Engineer: The target is proteasome assembly chaperone 4 from Apinae, and the binder is a nanobody.

Target sequence: MENQSEEMVKSQCDLKFHEFMAQIGDLSIVYHMIKMEDSLYVWVGNYNDNTMNDLSFAIKSPYEKEPVTTKIMGSIFNDCSSNLAKRLSKKLSMPVYISFNIFNLNNLSLLLIEKRLRDELNLHPDFLI

Starting nanobody: QVQLVESGGGSVQAGGSLRLSCAASGSTSSILAYGWFRQAPGKEREGVAALRFFFGITYYADSVKGRFTVSLDNAKNTVYLQMNSLKPEDTALYYCAAIVRASSTTITEESMDYWGQGTQVTVSA

Structure prediction before any mutation:
């Protein structure tokens, strides 16, 4: 009979967590991810920012080619989170929530931020199971 | 670039309480998680408690669950380990540790990027 280990016990919730940082140009970007049973949440923001002022959701529909997206919180004039949620939901075939908390970025920085996230997900395929 | 300094260790009788502190300095805004570990004489170092900074999620070893509490004072860059109902089996050198590169679902000794030098806790019968 094995004794209960004195090593640190894993969380008893079904959620998985992955957090990482990236340097993109002069920007220090932090990603905080939660994998829920059938969906993914991603928070993206500045290194020293822990607020959530933006949230979008996307899910594939059997009636439309592109995922349906909605803005849950934040400005409708900032569509970074909605666009990222749509693209990831399509790629991953699951509902995706995105909180994007970096503003006034040029298109190149936005592309690099998204690419870094995609690369990290590819490096950790077991996170999405 | 991160320095961790533990304090608050000492001797206490069984059933007593101690609060350990771990002051972080340097590039503290890069910290993703904190961990508390301990090593008793002749034993391997083991995880005791951990805290994810952004989500505030805490983890505990089964042997300390319900007795120990990890917390963070972000304004002071200080993580605490409140140890209640102490047992002689809790006697060990206690280490604070931090993760700065990446953190996954399981927080382990191998995940830690920076370590303190440790503070001794001795619990007498």
């Amino acid at each position: 009979m094995e004794n209960q280990s004195e090593e640190m016990v894993k969380s008893q919730c079904d959620l998985k967590f992955h957090e990482f940082m990236a340097q993109i140009g002069d920007l220090s970007i932090v990603y905080h991810m939660i994998k829920m049973e059938d969906s993914l949440y991603v928070w993206v923001g500045n290194y020293n920012d822990n607020t959530m002022n933006d949230l979008s959701f996307a899910i594939k529909s059997p009636y439309e080619k592109e995922p349906v997206t909605t803005k849950i919180m934040g400005s409708i004039f900032n569509d970074c989170s909605s666009n990222l949620a749509k693209r990831l939901s399509k790629k991953l075939s699951m509902p995706v929530y995105i909180s994007f908390n970096i503003f006034n970025l040029n298109n190149l920085s936005l592309l690099l931020i998204e690419k870094r996230l995609r690369d990290e997900l590819n490096l950790h395929p077991d996170f999405l199971i | 670039q991160v320095q961790l300094v533990e304090s608050g260790g000492g001797s206490v009788q069984a059933g007593g309480s101690l609060r350990l502190s771990c002051a972080a300095s340097g590039s503290t805004s890069s910290i993703l998680a904190y961990g508390w570990f301990r090593q008793a004489p002749g034993k391997e170092r083991e995880g005791v408690a951990a805290l994810r900074f952004f989500f505030g999620i805490t983890y505990y070893a089964d042997s300390v669950k319900g007795r120990f509490t990890v917390s963070l004072d972000n304004a002071k860059n200080t993580v605490y380990l409140q140890m209640n109902s102490l047992k002689p089996e809790d006697t060990a050198l206690y280490y604070c540790a931090a993760i700065v590169r990446a953190s996954s679902t399981t927080i382990t000794e191998e995940s830690m990027d920076y370590w303190g030098q440790g503070t001794q806790v001795t619990v007498s019968a």

Every structure discussed here, and every gain, loss or lack of change, is a computed estimate and not a measurement.

Engineer: The first round makes one mutation, I57M, in CDR2. Residues are numbered sequentially along each chain. How does it fare?

Analyst: I57M is predicted to bind more weakly, so the starting design remains the best design so far. I57 rests its greasy side chain against the target's F17. The model gives no dependable placement for M57, so its new contacts are unknown. My inference is that methionine, longer and more flexible, suits this spot beside F17 less well than the compact, branched isoleucine.

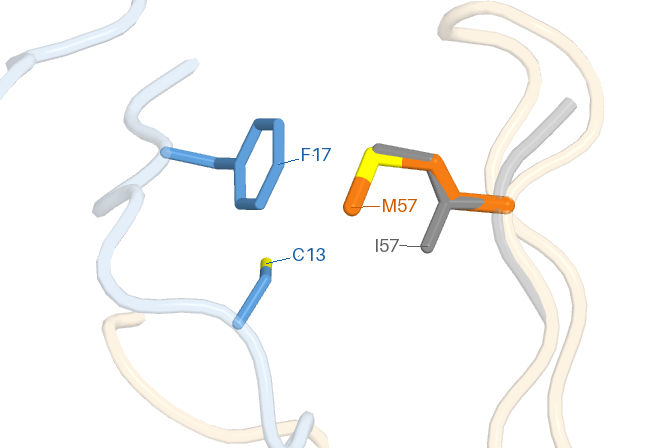
Close-up of I57M, the variant laid onto the earlier design's pose, with the old side chain in gray, the new one in orange and the target's C13 and F17 in blue. The close-ups each come from a single predicted structure, whose polar contacts are dashed; the text goes by what most predictions agree on, which may be fewer bonds.

Engineer: Next is R52Y, also in CDR2 and also on the starting design. What does the calculation say?

Analyst: It strongly disfavors R52Y, and the starting design is kept. R52 does two jobs: it lies against the target's F17 and forms a salt bridge with the target's E19. Y52 has no reliable modelled position, but tyrosine carries no positive charge, so it cannot replace that salt bridge. Losing the charge pairing is a likely reason for the large drop, though an inferred one.

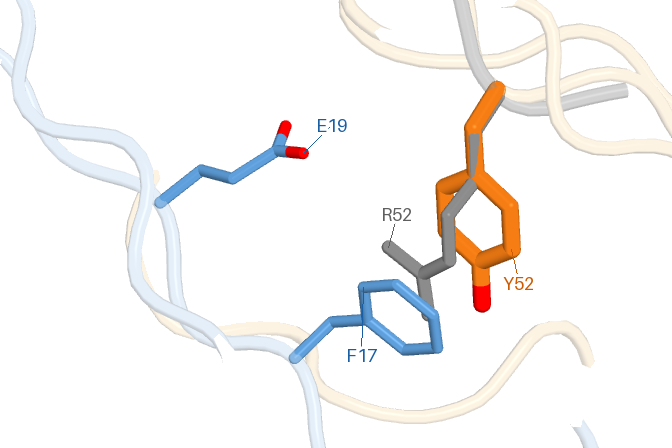
Close-up of R52Y with the target's F17 and E19.

Engineer: The third round combines two mutations on the starting design: L32A in CDR1 and F55Y in CDR2. Does the pair help?

Analyst: The pair is far inferior by the score and is dropped. L32 covers the target's E19 and M21, while F55 sits among F17, E19, H32 and I34. The variant's pose can't be trusted, so there are no new contacts to compare. Alanine offers much less hydrophobic surface than leucine, and tyrosine brings a polar hydroxyl to a largely greasy site. Either change could hurt, and this round cannot say which does.

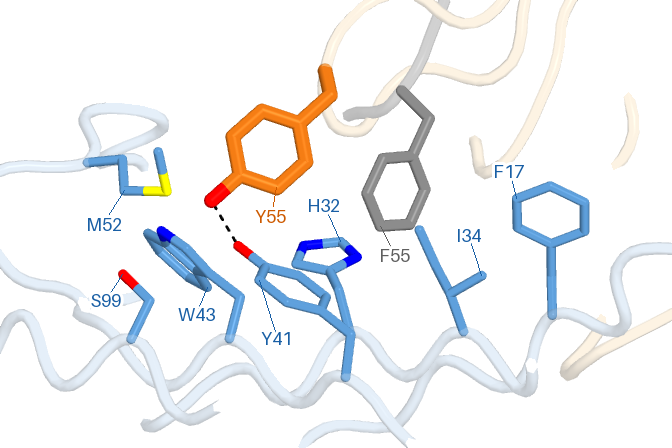
Close-up of F55Y with the surrounding target residues, including F17, H32, I34 and Y41.

Engineer: Now a charge reversal in CDR3, R101D, again on the starting design. What happens?

Analyst: R101D is predicted to bind more tightly, and it becomes the best design so far. R101 makes only marginal contact with the target's F20 and M21. With D101, the backbone at this position hydrogen-bonds to the backbone of M21. Elsewhere, the backbone of T28 gains a hydrogen bond to the target's Y47, F53 settles against Y47, and A102 meets F20. The smaller side chain may let the loop sit better, but the contacts don't show what the negative charge itself contributes.

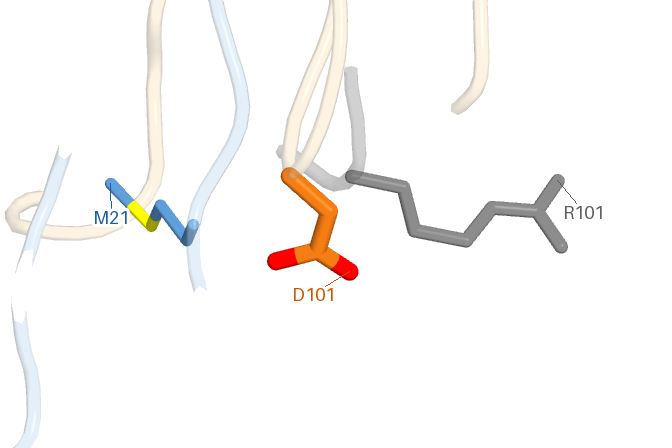
Close-up of R101D with the target's M21.

Engineer: With D101 carried forward, the next round pairs S30F in CDR1 with F55I in CDR2. Is that an improvement?

Analyst: No, this combination is heavily disfavored by the calculation, and the D101 design stands. S30 is a small residue touching the target's M21, and F55 still sits among F17, E19, H32 and I34. Neither replacement has a dependable modelled position. Isoleucine keeps the greasy character at 55 but loses the aromatic ring, while phenylalanine puts much more bulk at 30. Both are plausible problems, and they were not tested separately.

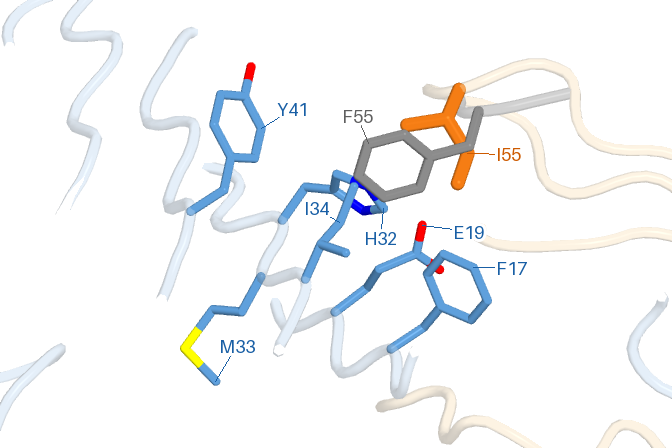
Close-up of F55I with the target residues around it, including F17, E19, H32, I34 and Y41.

Engineer: A single mutation in CDR3 follows, S103G, on the D101 design. How does it compare?

Analyst: S103G is predicted to bind much more weakly, so it is not kept. S103 pairs with the target's E19 backbone to backbone, and its side chain adds another hydrogen bond to E19. Glycine has no side chain to make that second bond, and its contacts are not confidently modelled. It also makes the chain more flexible, which may unsettle the backbone pairing; that is an inference.

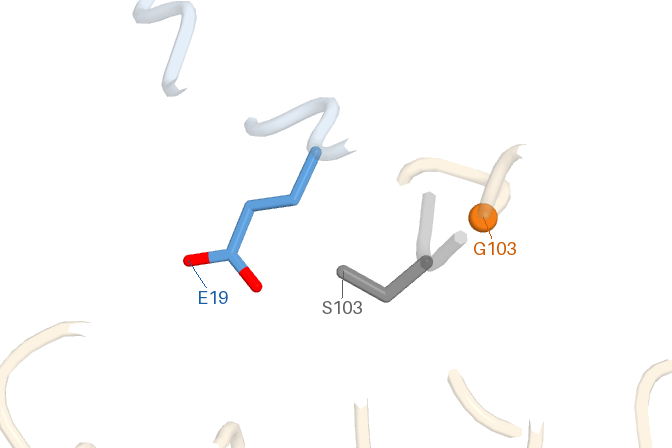
Close-up of S103G with the target's E19.

Engineer: The seventh round changes T28N in CDR1 and Y59T in CDR2 together, still on the D101 design. What is the verdict?

Analyst: The double variant ranks far below the best design so far, which is unchanged. T28 contributes a hydrogen bond to the target's Y47 through its backbone, not its side chain. Y59 lies at the edge, in slight contact with F17. No trustworthy pose shows what N28 and T59 do. Threonine is smaller than tyrosine and not aromatic, but those modest starting contacts don't explain so large a loss, and the two mutations can't be separated.

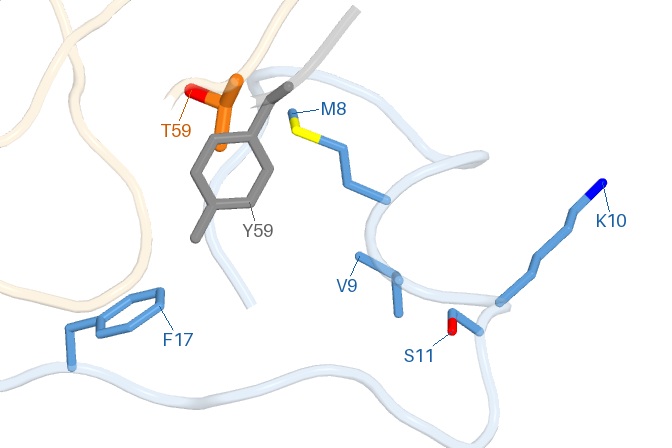
Close-up of Y59T with nearby target residues, including M8, K10 and F17.

Engineer: Then comes T105S in CDR3, a small trim on the D101 design. Does it matter?

Analyst: It does: T105S is inferior by the score, and T105 stays. Position 105 itself looks the same before and after. Both residues lie against the target's K16, pair with the backbone of F17, and add a side-chain hydrogen bond to that backbone. The changes are elsewhere, as the whole pose shifts. T28 and F53 lose their contacts with Y47, and S103 loses its side-chain bond to E19, while F55 gains contact with Y41. Serine lacks threonine's methyl group, so a slightly looser fit is a reasonable inference.

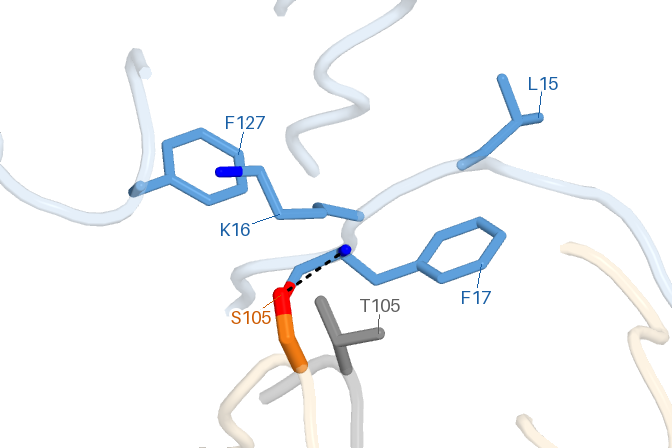
Close-up of T105S with the target's L15, K16, F17 and F127.

Engineer: Two neighbors in CDR3 change next on the D101 design: S103A and S104T. How do they do together?

Analyst: Together they are favored by the calculation, and both join D101 in the best design so far. A103 gives up the side-chain hydrogen bond to the target's E19 but keeps the backbone pairing there. T104 now rests against H18, where S104 was only marginally in contact. F55 also reaches Y41, while S30 loses M21. Threonine's extra methyl may help at H18, but this round doesn't divide the credit between the two mutations.

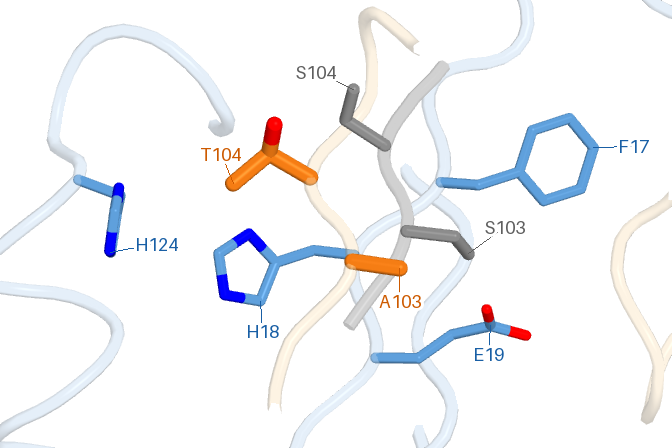
Close-up of S103A and S104T with the target's F17, H18, E19 and H124.

Engineer: On that updated design, the next mutation is G56S in CDR2. What is its effect?

Analyst: G56S is predicted to bind more weakly, so G56 is retained. Neither residue has a steady contact with the target. The visible change is next door, where F55 loses its contacts with F17 and I34. The inference is that even a small side chain at 56 disturbs how its neighbor sits.

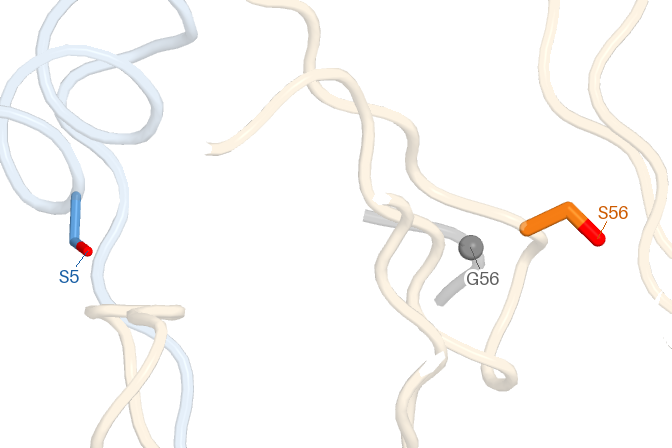
Close-up of G56S with the target's S5.

Engineer: The same position is tried with a large aromatic, G56F, on the same design. What does that do?

Analyst: It is far inferior by the score, and G56 remains. F56 gains only a slight brush with the target's N50. Meanwhile the pose shifts, F53 loses Y47, and F55 loses F17 and H32. The bulk of phenylalanine probably crowds this turn, costing its neighbors more than it brings.

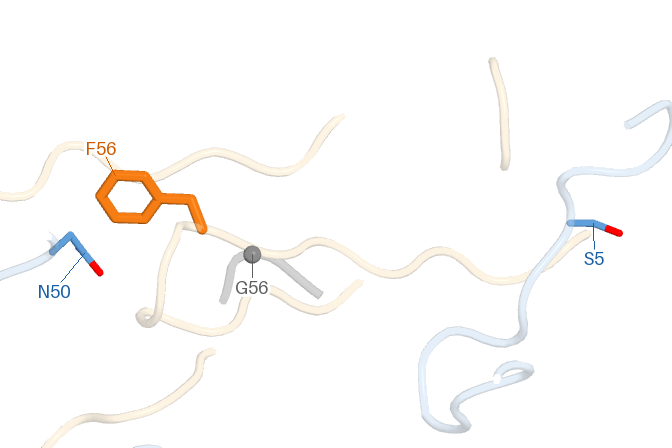
Close-up of G56F with the target's S5 and N50.

Engineer: Back to position 55, this time with F55W alone. Where does it land?

Analyst: F55W is superior by the score and is carried forward with D101, A103 and T104. W55 keeps all the contacts F55 has in this design, with the target's F17, H32, I34 and Y41, and adds a hydrogen bond to E19. Tryptophan is a larger aromatic that also has a polar group, so it can plausibly serve the greasy surroundings and E19 at once.

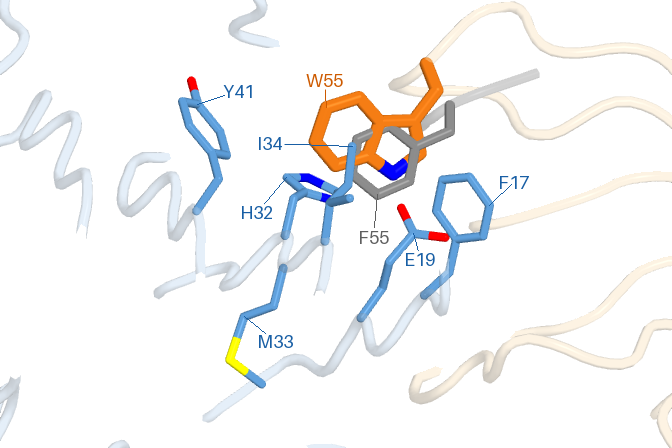
Close-up of F55W with the target's F17, E19, H32, M33, I34 and Y41.

Engineer: With W55 in place, A103S puts serine back in CDR3. Does that change the ranking?

Analyst: The reversal is disfavored by the calculation, and A103 stays. Both residues keep the backbone pairing with the target's E19, but here S103 shows no side-chain bond to it. A polar hydroxyl without a clear partner may be a small burden. This round does isolate the position: in the present design, alanine is preferred to serine at 103.

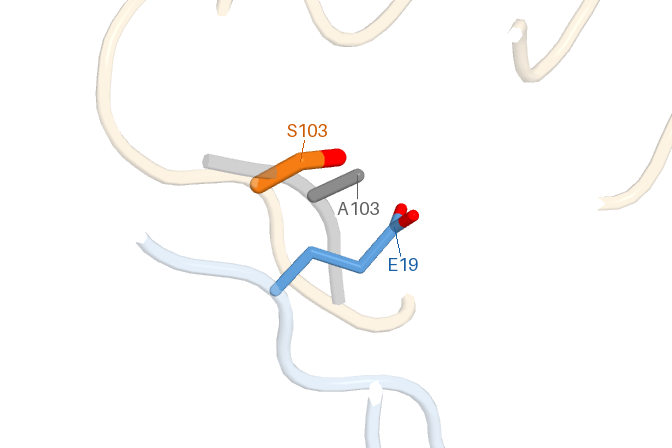
Close-up of A103S with the target's E19.

Engineer: Now A103S is combined with S29V in CDR1, on the W55 design. What comes of it?

Analyst: The pair is predicted to bind much more weakly, and neither mutation is kept. S29 rests against the target's Y47, while V29 touches Y47 and M21 only lightly. The backbone bonds from T28 and I31 to Y47 disappear, as does F53's contact there, and S103 loses its backbone pairing with E19. Because A103S alone brings a smaller loss, S29V probably adds harm, though it was never tested by itself.

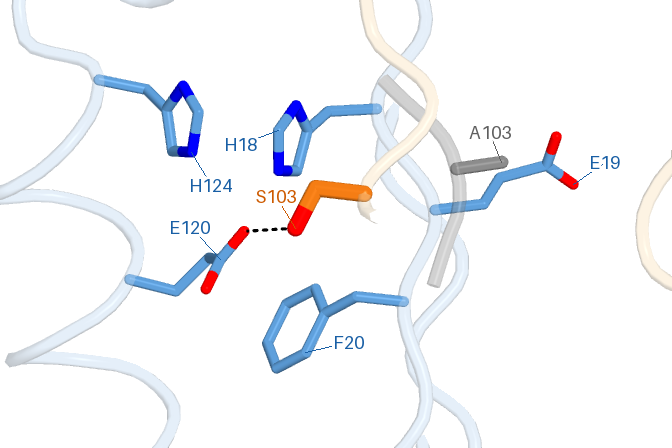
Close-up of A103S, the old binder laid onto the new pose, with the target's H18, E19, F20, E120 and H124.

Engineer: And T104S in CDR3, on the W55 design?

Analyst: T104S is inferior by the score, so T104 stays. Both residues touch the target's F17 and H18 only lightly, so the contacts don't explain the difference. Serine is smaller and lacks threonine's methyl, which may cost a little hydrophobic contact.

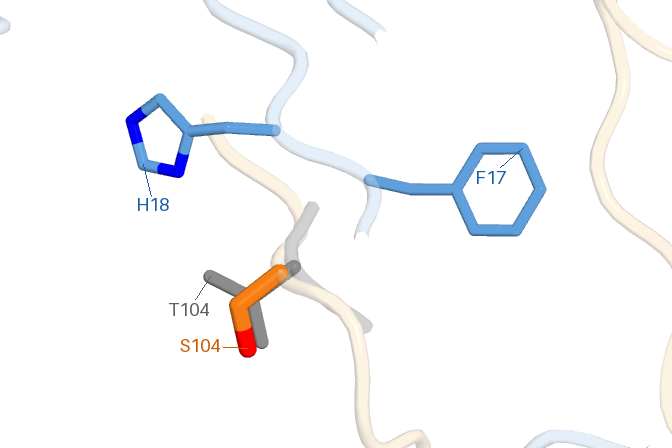
Close-up of T104S with the target's F17 and H18.

Engineer: Which design is the best overall?

Analyst: The one reached with F55W, which combines R101D, S103A, S104T and F55W. It is predicted to bind far more tightly than the starting design, although its modelled interface is only moderately confident.

Final design: QVQLVESGGGSVQAGGSLRLSCAASGSTSSILAYGWFRQAPGKEREGVAALRFFWGITYYADSVKGRFTVSLDNAKNTVYLQMNSLKPEDTALYYCAAIVDAATTTITEESMDYWGQGTQVTVSA

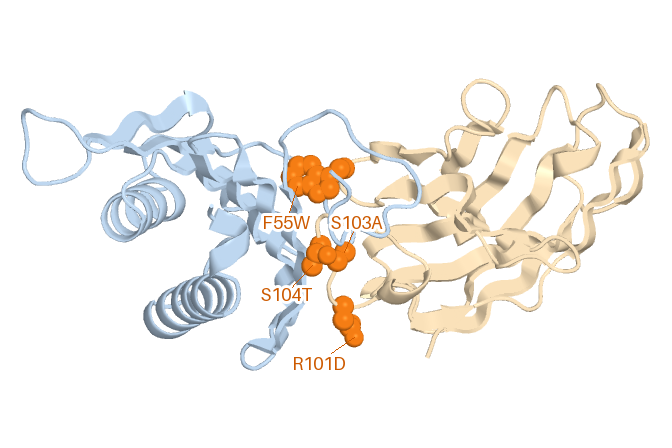
The whole final complex, target in pale blue and binder in pale orange, with the side chains that differ from the start shown as orange spheres.

Engineer: So what does this target want from a binder?

Analyst: The predictions favor a large aromatic in CDR2 facing the target's F17, H32, I34 and Y41. At 55, tryptophan beats phenylalanine; tyrosine and isoleucine appeared only in losing pairs, so their own effects are uncertain. Beside it, R52 supplies a positive charge for E19, and I57 a compact greasy contact for F17. F54, never varied, fills a site formed by H32, W43 and N50. G56 is best left as glycine, since both a small and a large side chain there are disfavored.

CDR3 works largely through its backbone, pairing with M21, E19 and F17. The predictions favor aspartate over arginine at 101, alanine over serine at 103, and threonine over serine at 104 and 105. Glycine at 103 is best avoided.

CDR1 meets Y47 through S29 and the backbones of T28 and I31, with F53 of CDR2 joining them. Changes at 28, 29, 30 and 32 were tried only in losing pairs, so caution is sensible there, but no single residue can be blamed.